# Antibody Fv edits against an ACB domain-containing protein

Target, an ACB domain-containing protein from leotiomyceta: MVTQSEAFKKAAEESKQLTSKPSNEDLLEIYALYKIGTGEDVEKAPAPGGKAKLKAWQKAVDDGITVEQAQEKYVAKVEEMKTTYGFDANKQPEAVGQE

Starting Fv, numbered sequentially along each chain: VH: EVQLVESGAEVKKPGASVKVSCKASGYTSTSKYIHWVRQAPGQRLEWMGWIHLHSRISKYSQKFQDRVTITRDTSASTAYMELSSLRSEDTAIYYCAREEIIVKKEGGSFVIIFIDYWGQGTLVTVSS VL: QSALTQPASVSGSPGQSITISCTGTSSDSGSYYHVSWFQQHPGKAPKLMLYDVKERESGVSSRFSGSKSGNTASLTISGLQAEDEADYYCSSISFQRIAVFGGGTKLTVL

Here is the predicted structure of the unmutated complex.
């Protein structure tokens, strides 16, 4: 079990409250960072919902991204996405890049 | 290392347009925003807009939105700022600037957003 | 654009300390978070000195320090040196990524 920072937990909630659909590239990036940031092992996880997600996750692992780095990068990325795609704290959450 | 290299100085007549380029190299920042800021002689720094390099979405200040277009190319990390219908008061140095994000683990604000690097500036002179 | 207010000029002698203020309006609560300070010598691009009020950029002398109280941020330069003579700008980036700049302060050394 890995410790998730308060910033990471907040970003995970906010990623579900974007007001327009992110690009596939951005969705794959936050998916990979989230999986590493939660401490999931790509070797042991159930198959993700598509080949692109597994490829993105495996690449981030191969690049040597640590759990702590993934949490930091995730927070920064979600903050960019809030500006790029819009954000509404009152929006009903959607699962985004966490499956 | 990050470098922002802008195109060379330009002399334009009123009514013309100018397009300034900004080539980013070594760009591995967590932020993908490039800002454009100008500075007329003896005047303050004035924000014009930004582009998000990955999505190509741009935003402009209200003052410039009718005359400015900020774009990027598809093959290189080059951003462009085009300003149309030039007037003498548009004589200024035009800078591109990189945004950076630093994440804190705790505290009231978890994200610090700031400009950390500037291009060398492009002088645009508008004279008849 | 929202404005940040700075004094037009400040002066000091070598070895002294000087302080430059940067004040936002009370109604612009988002624009004074994460205040940065830039130094600009004539003919040069701005150089980042401090971010997030008091954090020094790599390579910046500890003679440069920052603080904030209410809507006013301050840059203090101790042990003033001739090369510190420049224009100084405060800045912040809002939640909408609008960069706001102060009007600049000309620092004259002697």
């Amino acid at each position: 079990m890995v410790t998730q920072s308060e910033a990471f937990k907040k970003a995970a909630e906010e990623s579900k409250q974007l007001t327009s659909k992110p690009s596939n590239e951005d969705l794959l990036e936050i998916y990979a960072l989230y999986k590493i940031g939660t401490g999931e092992d790509v070797e042991k996880a159930p198959a993700p919902g598509g080949k692109a997600k597994l490829k993105a996750w495996q690449k981030a692992v191969d690049d040597g991204i640590t759990v702590e780095q993934a949490q930091e990068k995730y927070v920064a990325k979600v903050e960019e996405m809030k500006t790029t795609y819009g954000f509404d704290a009152n929006k009903q959450p959607e699962a985004v890049g966490q499956e | 290392e990050v470098q922002l290299v802008e195109s060379g100085a330009e002399v334009k007549k009123p009514g013309a347009s100018v397009k300034v380029s900004c080539k980013a190299s070594g760009y591995t920042s967590t932020s993908k925003y490039i800002h454009w800021v100008r500075q007329a002689p003896g005047q303050r720094l004035e924000w014009m807009g930004w582009i998000h390099l990955h999505s190509r979405i741009s935003k402009y200040s209200q003052k410039f939105q009718d005359r400015v277009t900020i774009t990027r190319d598809t093959s290189a990390s080059t951003a462009y700022m085009e300003l149309s219908s030039l007037r003498s008061e548009d004589t200024a140095i035009y800078y591109c600037a990189r945004e950076e994000i630093i994440v804190k683990k705790e505290g009231g604000s978890f994200v610090i957003i700031f400009i950390d690097y500037w291009g060398q500036g492009t002088l645009v002179t508008v004279s008849s | 654009q929202s404005a940040l207010t700075q004094p037009a000029s400040v002066s000091g002698s070598p070895g002294q300390s000087i302080t430059i203020s940067c004040t936002g309006t009370s109604s612009d609560s988002g624009s004074y978070y994460h205040v940065s300070w830039f130094q600009q010598h004539p003919g040069k691009a701005p150089k980042l000195m401090l971010y997030d009020v008091k954090e020094r950029e790599s390579g910046v002398s500890s003679r440069f320090s920052g603080s904030k109280s209410g809507n006013t941020a301050s840059l203090t330069i101790s042990g003033l040196q001739a090369e510190d003579e420049a224009d100084y700008y405060c800045s912040s980036i809002s939640f909408q990524r609008i960069a706001v700049f102060g009007g600049g302060t000309k620092l004259t050394v002697l």

All structures and binding changes here come from computational predictions for each mutant, not from measurements.

## 1. VH Y33→I + VL R97→S

In the starting design, the first template, VH Y33 hydrogen-bonds to target E80 and T84 and rests against T83. VL R97 hydrogen-bonds to target T83 and the E79 backbone.

When the pair is modeled, the complex is destabilized. No reliable pose emerges. Losing both sets of hydrogen bonds is a likely cause, though the edits cannot be judged separately.

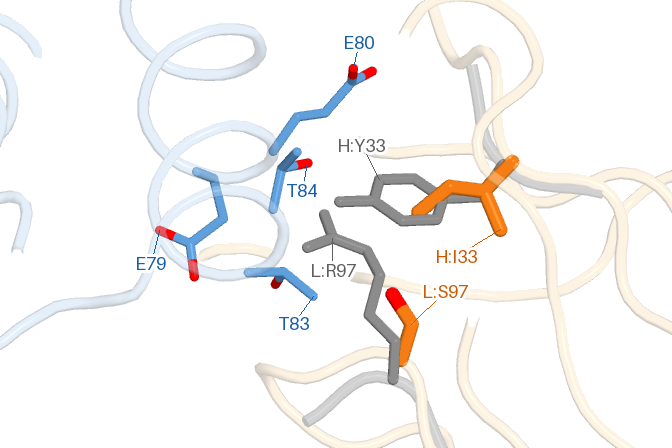
VH Y33→I + VL R97→S overlaid on the template pose near target E79, E80, T83 and T84, with old side chains gray, new ones orange and target residues blue. Here and below, any dashes link polar atoms that lie close in one sampled model; the text goes by what most predictions agree on, which may be fewer bonds.

## 2. VH H54→E + VH F110→Y

VH H54 grazes target E25, D26 and K77, while VH F110 lies against target A7 and K10.

The predicted effect on binding is unfavorable. The mutant's placement is uncertain, but a glutamate beside two acidic target residues would plausibly be repelled.

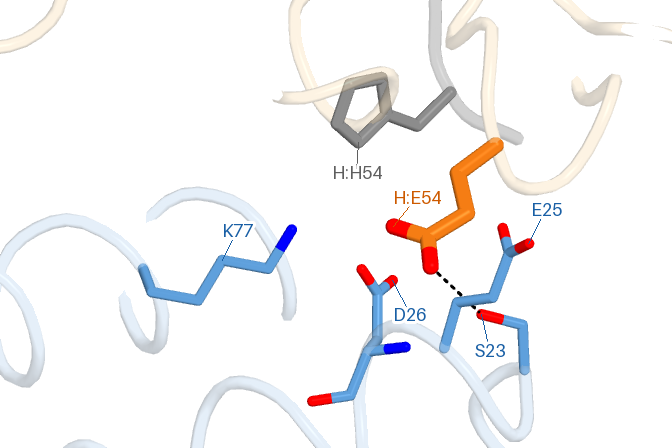
VH H54→E with target S23, E25, D26 and K77.

## 3. VH K32→S + VH Y33→L + VH F110→Y

VH K32 bonds to target E80 through its backbone, VH Y33 engages target E80, T83 and T84, and VH F110 contacts target A7 and K10.

Predicted affinity sinks below the template's. The new contacts are unresolved, though leucine cannot replace the tyrosine's side-chain hydrogen bonds, which may contribute.

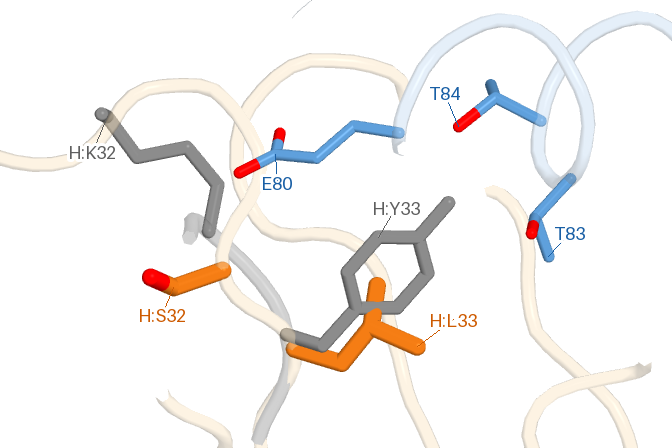
VH K32→S + VH Y33→L overlaid on the template pose, with target E80, T83 and T84.

## 4. VL S94→T

VL S94, in CDR-L3, has no lasting contact with the target.

This edit is expected to leave the complex about unchanged, and it is not kept. Threonine makes no lasting contact either, so its extra methyl group probably has little to act on.

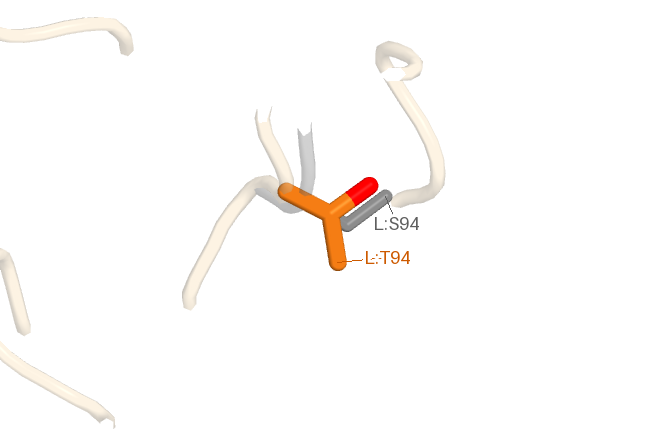
VL S94→T, with no target residue close enough to show.

## 5. VH Y33→N + VH F110→Y + VL Q96→K

VH Y33 spans target E80, T83 and T84, VH F110 meets target A7 and K10, and VL Q96 only brushes target T83.

Checked in silico, this looks like a downgrade, with no dependable pose. Asparagine is polar but may be too short to stand in for the ring. VH F110→Y appears again, but always in company, so its own effect is unknown.

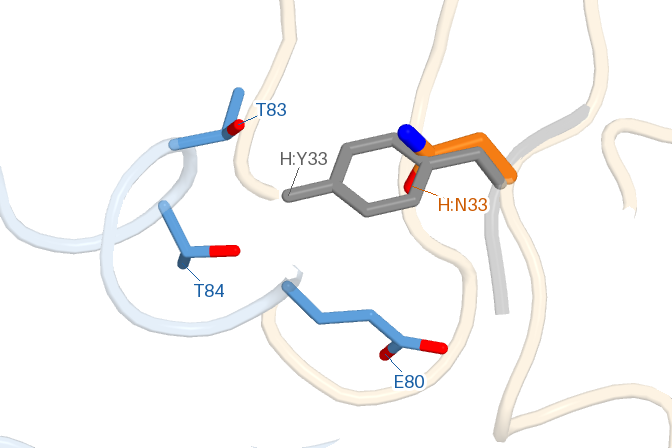
VH Y33→N overlaid on the template pose, with target E80, T83 and T84.

## 6. VH T30→Q + VH I57→N + VH I101→T

VH T30 lightly touches target K73, A76 and E80. VH I57 sits on target T84, and VH I101 on target A76.

The modeled bond with the target is weaker than in the template. The geometry is unclear, but replacing two isoleucines with polar residues probably sacrifices hydrophobic packing along the target helix.

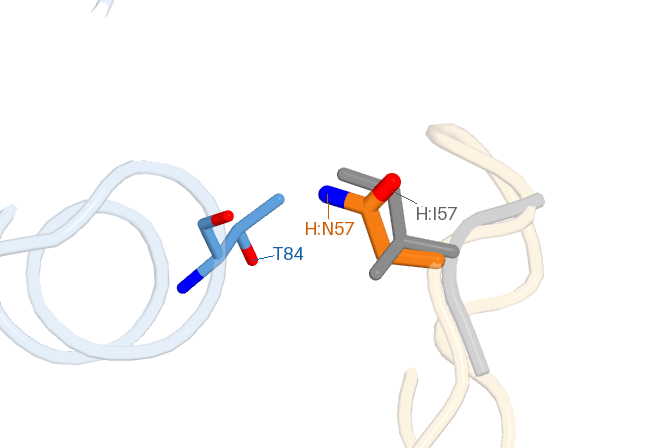
VH I57→N overlaid on the template pose, with target T84.

## 7. VH Y33→H + VH S109→D + VL E57→P

VH Y33 hydrogen-bonds to target T84 and the E80 backbone. Neither VH S109 nor VL E57 consistently touches the target.

When these edits are modeled, the complex is stabilized, and the mutant becomes the template. VH H33 hydrogen-bonds to and rests against target E80, VH D109 meets target A7, and VL P57 stays out of contact. Nearby, VH S31 gains a hydrogen bond to target E80, and the VH T30 backbone gains one to target K77. VH F110 loses target A7 and K10, and VH V103 loses target E72.

The smaller polar ring may let CDR-H1 settle around target E80, although no edit is isolated here.

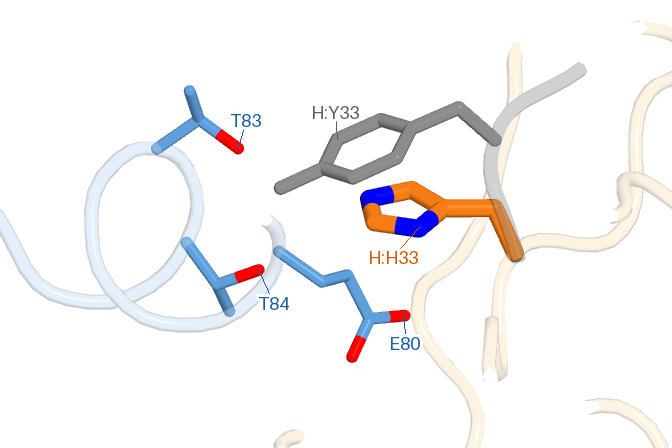
VH Y33→H with target E80, T83 and T84.

## 8. VL H34→R + VL F95→Y

VL H34 has no stable target contact, and VL F95 just reaches target T83.

The computed call on binding is favorable, and both edits join the template. VL Y95 leans on target T83 and hydrogen-bonds to target E79, while VL R34 remains off the interface. The added hydroxyl, a good partner for glutamate, is the likelier explanation, but an indirect contribution from the arginine is possible.

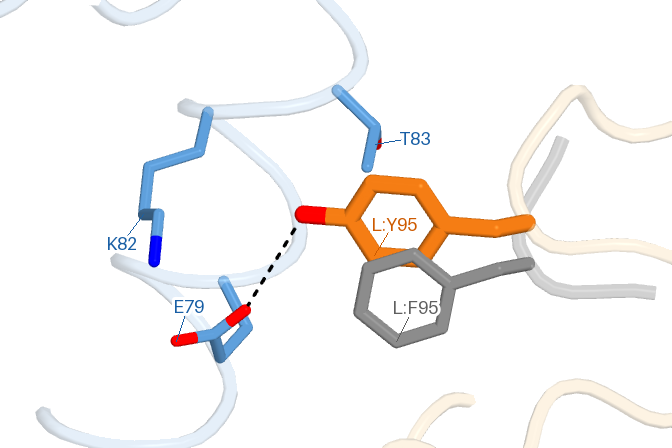
VL F95→Y with target E79, K82 and T83.

## 9. VH H52→E + VH H54→K

In CDR-H2, VH H52 hydrogen-bonds to target E80 and contacts T84. VH H54 now lies against target E25 and D26, hydrogen-bonding to the latter.

Predicted affinity falls far below the template's, and no trustworthy pose results. The new glutamate may repel target E80. Lysine suits the acidic patch in charge, but may not reproduce the histidine ring's fit.

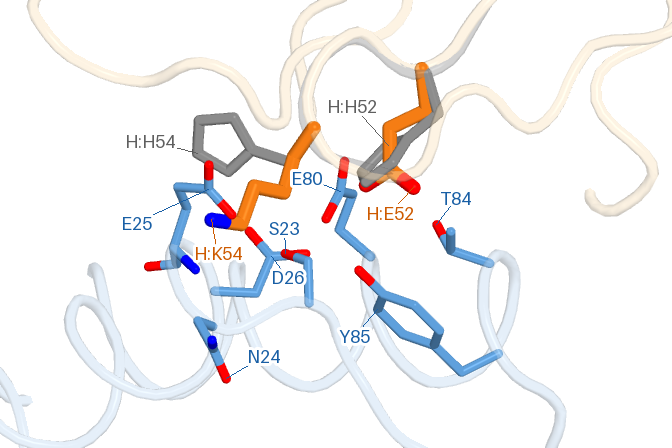
VH H52→E + VH H54→K overlaid on the template pose, with target S23, N24, E25, D26, E80, T84 and Y85.

## 10. VH F114→K

VH F114, in CDR-H3, makes no persistent target contact.

This edit is expected to weaken the complex greatly. Lysine also stays off the target, but the bond from VH T30 to target K77 and a salt bridge from VH K32 to target E29 disappear. VH I101 shifts from target E79 to A76. The phenylalanine may support the binding loops in a way a charged side chain cannot.

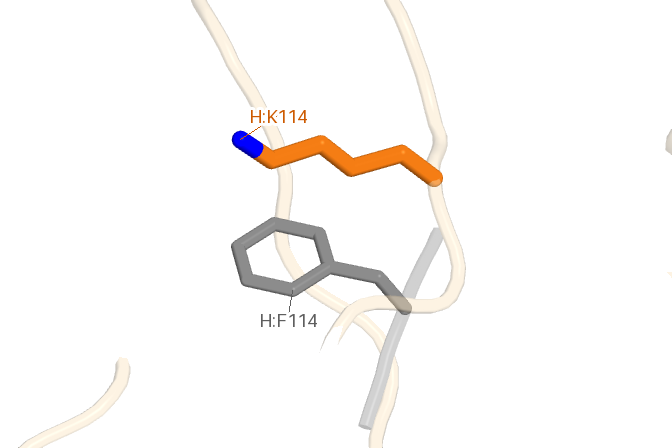
VH F114→K, with no target residue close enough to show.

## 11. VH D109→Y

VH D109, in CDR-H3, no longer holds a steady target contact in this template.

Checked in silico, the mutant looks like a major downgrade. It cannot be placed reliably, and the contacts do not explain the loss.

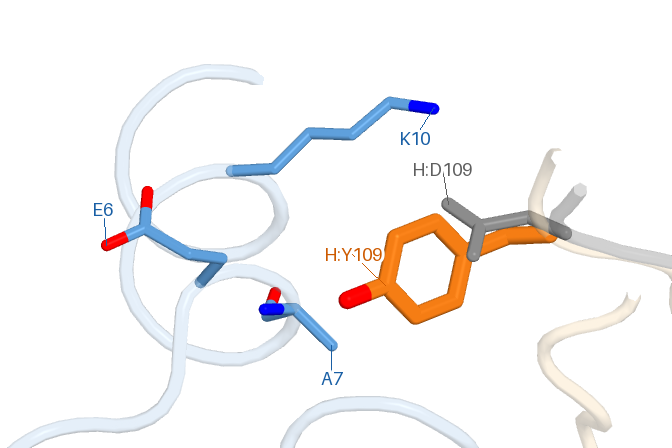
VH D109→Y overlaid on the template pose, with target E6, A7 and K10.

## 12. VL I98→L

VL I98, in CDR-L3, has no regular contact with the target.

The predicted bond with the target is far stronger than in the template, and the edit is carried forward. Leucine also makes no regular contact. Elsewhere, VH I101 regains target A76, and VH E99 comes close to the like-charged target E80. A subtle repacking of the loops is possible, but these mixed changes do not account for so large a gain.

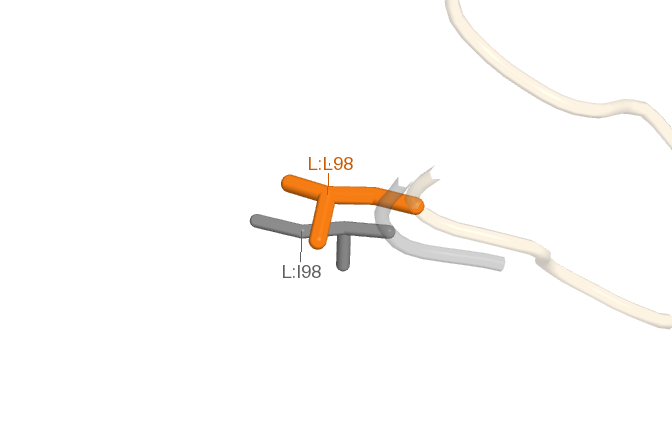
VL I98→L, with no target residue close enough to show.

## 13. VH H33→P + VH I57→G

VH H33 hydrogen-bonds to target E80, and VH I57 covers target T84.

When the pair is modeled, the complex is severely destabilized and has no clear pose. Proline cannot donate the hydrogen bond and glycine has no side chain to pack. Either could also distort its loop.

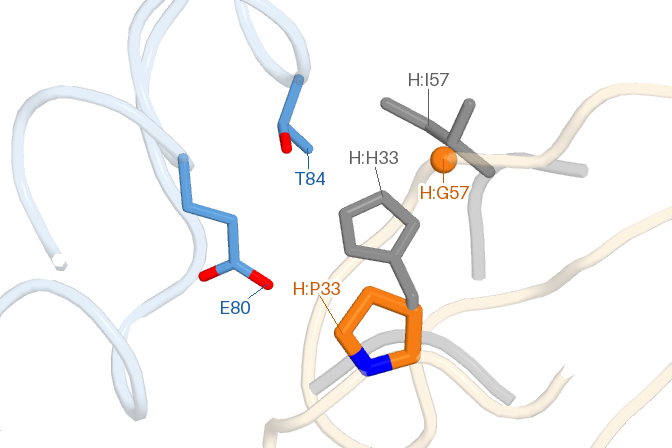
VH H33→P + VH I57→G overlaid on the template pose, with target E80 and T84.

## 14. VH S31→R + VL R97→G

VH S31 hydrogen-bonds to target E80, and VL R97 to target T83.

The computed verdict on binding is strongly unfavorable, with the new contacts undetermined. Arginine may be too bulky for the serine's place despite the acidic surroundings, and glycine removes the side chain that reaches target T83.

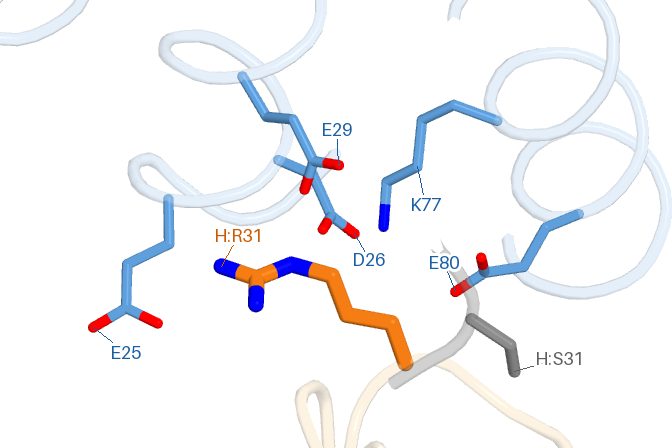
VH S31→R with target E25, D26, E29, K77 and E80.

## 15. VH K32→R

VH K32 forms a salt bridge with target E29 and a backbone hydrogen bond to target E80.

Predicted affinity drops far below the template's, and the pose is uncertain. Since the charge is preserved, the size or shape of arginine's broad end group is the likely problem.

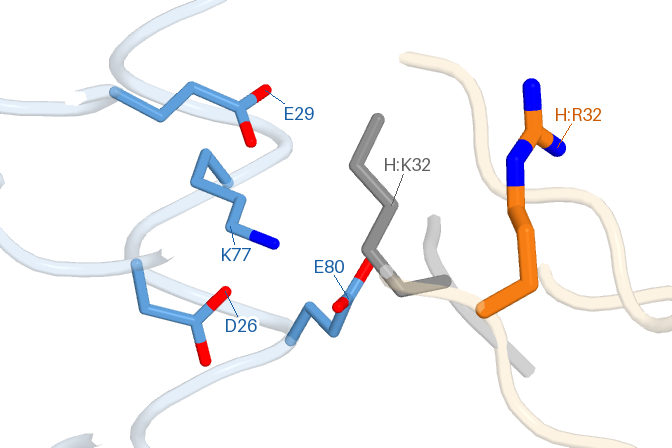
VH K32→R with target D26, E29, K77 and E80.

## 16. VH S31→I + VH K32→R

Both VH residues hydrogen-bond to target E80, and VH K32 also pairs with target E29.

The edits are expected to weaken the complex sharply. VH R32 keeps both of lysine's interactions, while VH I31 touches target A76 and E80 without the serine's hydrogen bond. VH T30 loses its packing against target A76 and K77, and VH I101 loses target E79. The added bulk seems to unseat neighbors even with the salt bridge intact.

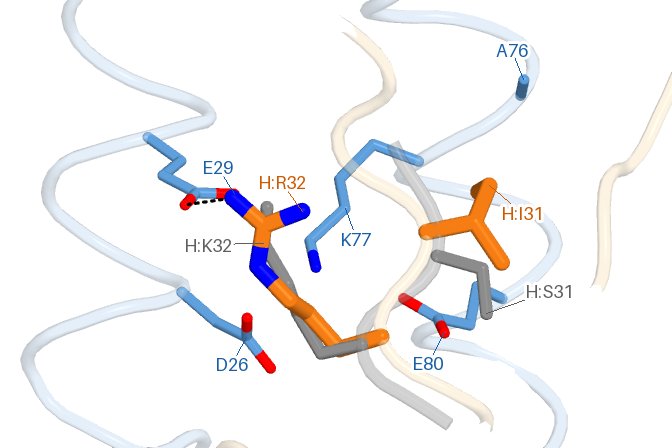
VH S31→I + VH K32→R with target D26, E29, A76, K77 and E80.

## 17. VH S31→H

VH S31 supplies one of CDR-H1's hydrogen bonds to target E80.

Checked in silico, this looks like a steep downgrade, without a convincing pose. Histidine can hydrogen-bond, but like arginine and isoleucine it is larger than serine, which suggests that space is limiting.

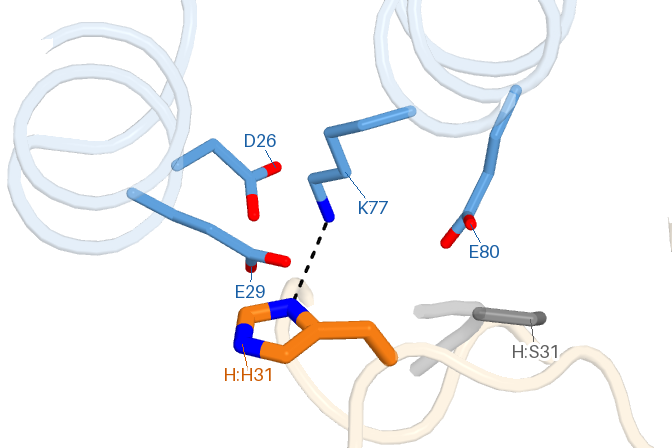
VH S31→H with target D26, E29, K77 and E80.

## 18. VH V111→K

VH V111, in CDR-H3, rests against target E79.

The modeled bond with the target is far weaker than in the template, and no settled pose is found. Lysine could in principle pair with the glutamate, but the site probably depends on valine's compact, nonpolar fit.

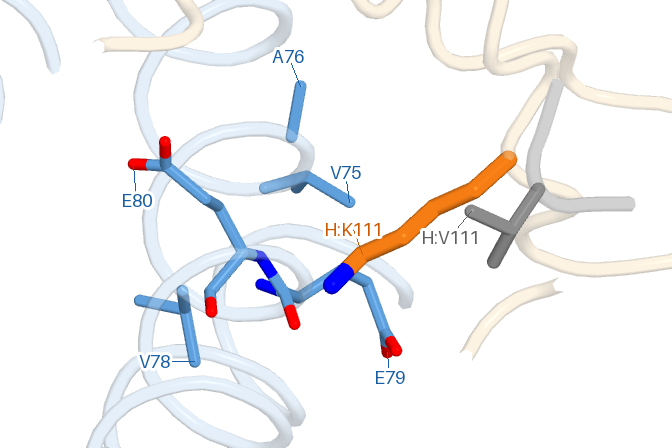
VH V111→K overlaid on the template pose, with target V75, A76, V78, E79 and E80.

## Final design and what the target wants

The best design is mutant 12, predicted to bind far better than the start. It carries VH Y33→H + VH S109→D + VL H34→R + VL E57→P + VL F95→Y + VL I98→L.

Final Fv: VH: EVQLVESGAEVKKPGASVKVSCKASGYTSTSKHIHWVRQAPGQRLEWMGWIHLHSRISKYSQKFQDRVTITRDTSASTAYMELSSLRSEDTAIYYCAREEIIVKKEGGDFVIIFIDYWGQGTLVTVSS VL: QSALTQPASVSGSPGQSITISCTGTSSDSGSYYRVSWFQQHPGKAPKLMLYDVKERPSGVSSRFSGSKSGNTASLTISGLQAEDEADYYCSSISYQRLAVFGGGTKLTVL

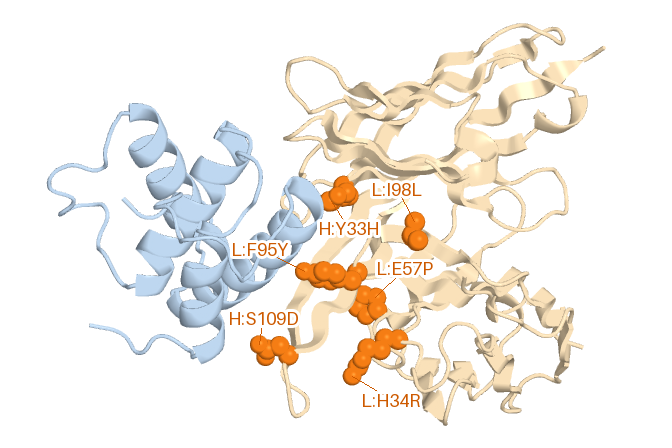
The final complex, with the target pale blue, the binder pale orange and side chains that differ from the start as orange spheres.

The predictions favor a close polar fit around target E80, built from a small serine at VH 31, the backbone of VH 32 and a histidine at VH 33. Lysine at VH 32 pairs with target E29, and histidine at VH 54 meets target E25 and D26. Along the helix from target V75 to T84, the favored design packs VH H52 and the aliphatic VH I57, I101, V103 and V111. The hydrogen-bond donors VL Y95 and R97 engage target E79 and T83.

The predictions argue against extra bulk at VH 31 or 32, tyrosine at VH 109 and lysine at VH 111 or 114. Less certainly, since the edits come in groups, they disfavor acids at VH 52 or 54 and removing the isoleucines at VH 57 or 101. Positive charge alone is not rewarded on this acidic surface, and residues outside the interface matter too, with phenylalanine favored at VH 114 and leucine at VL 98.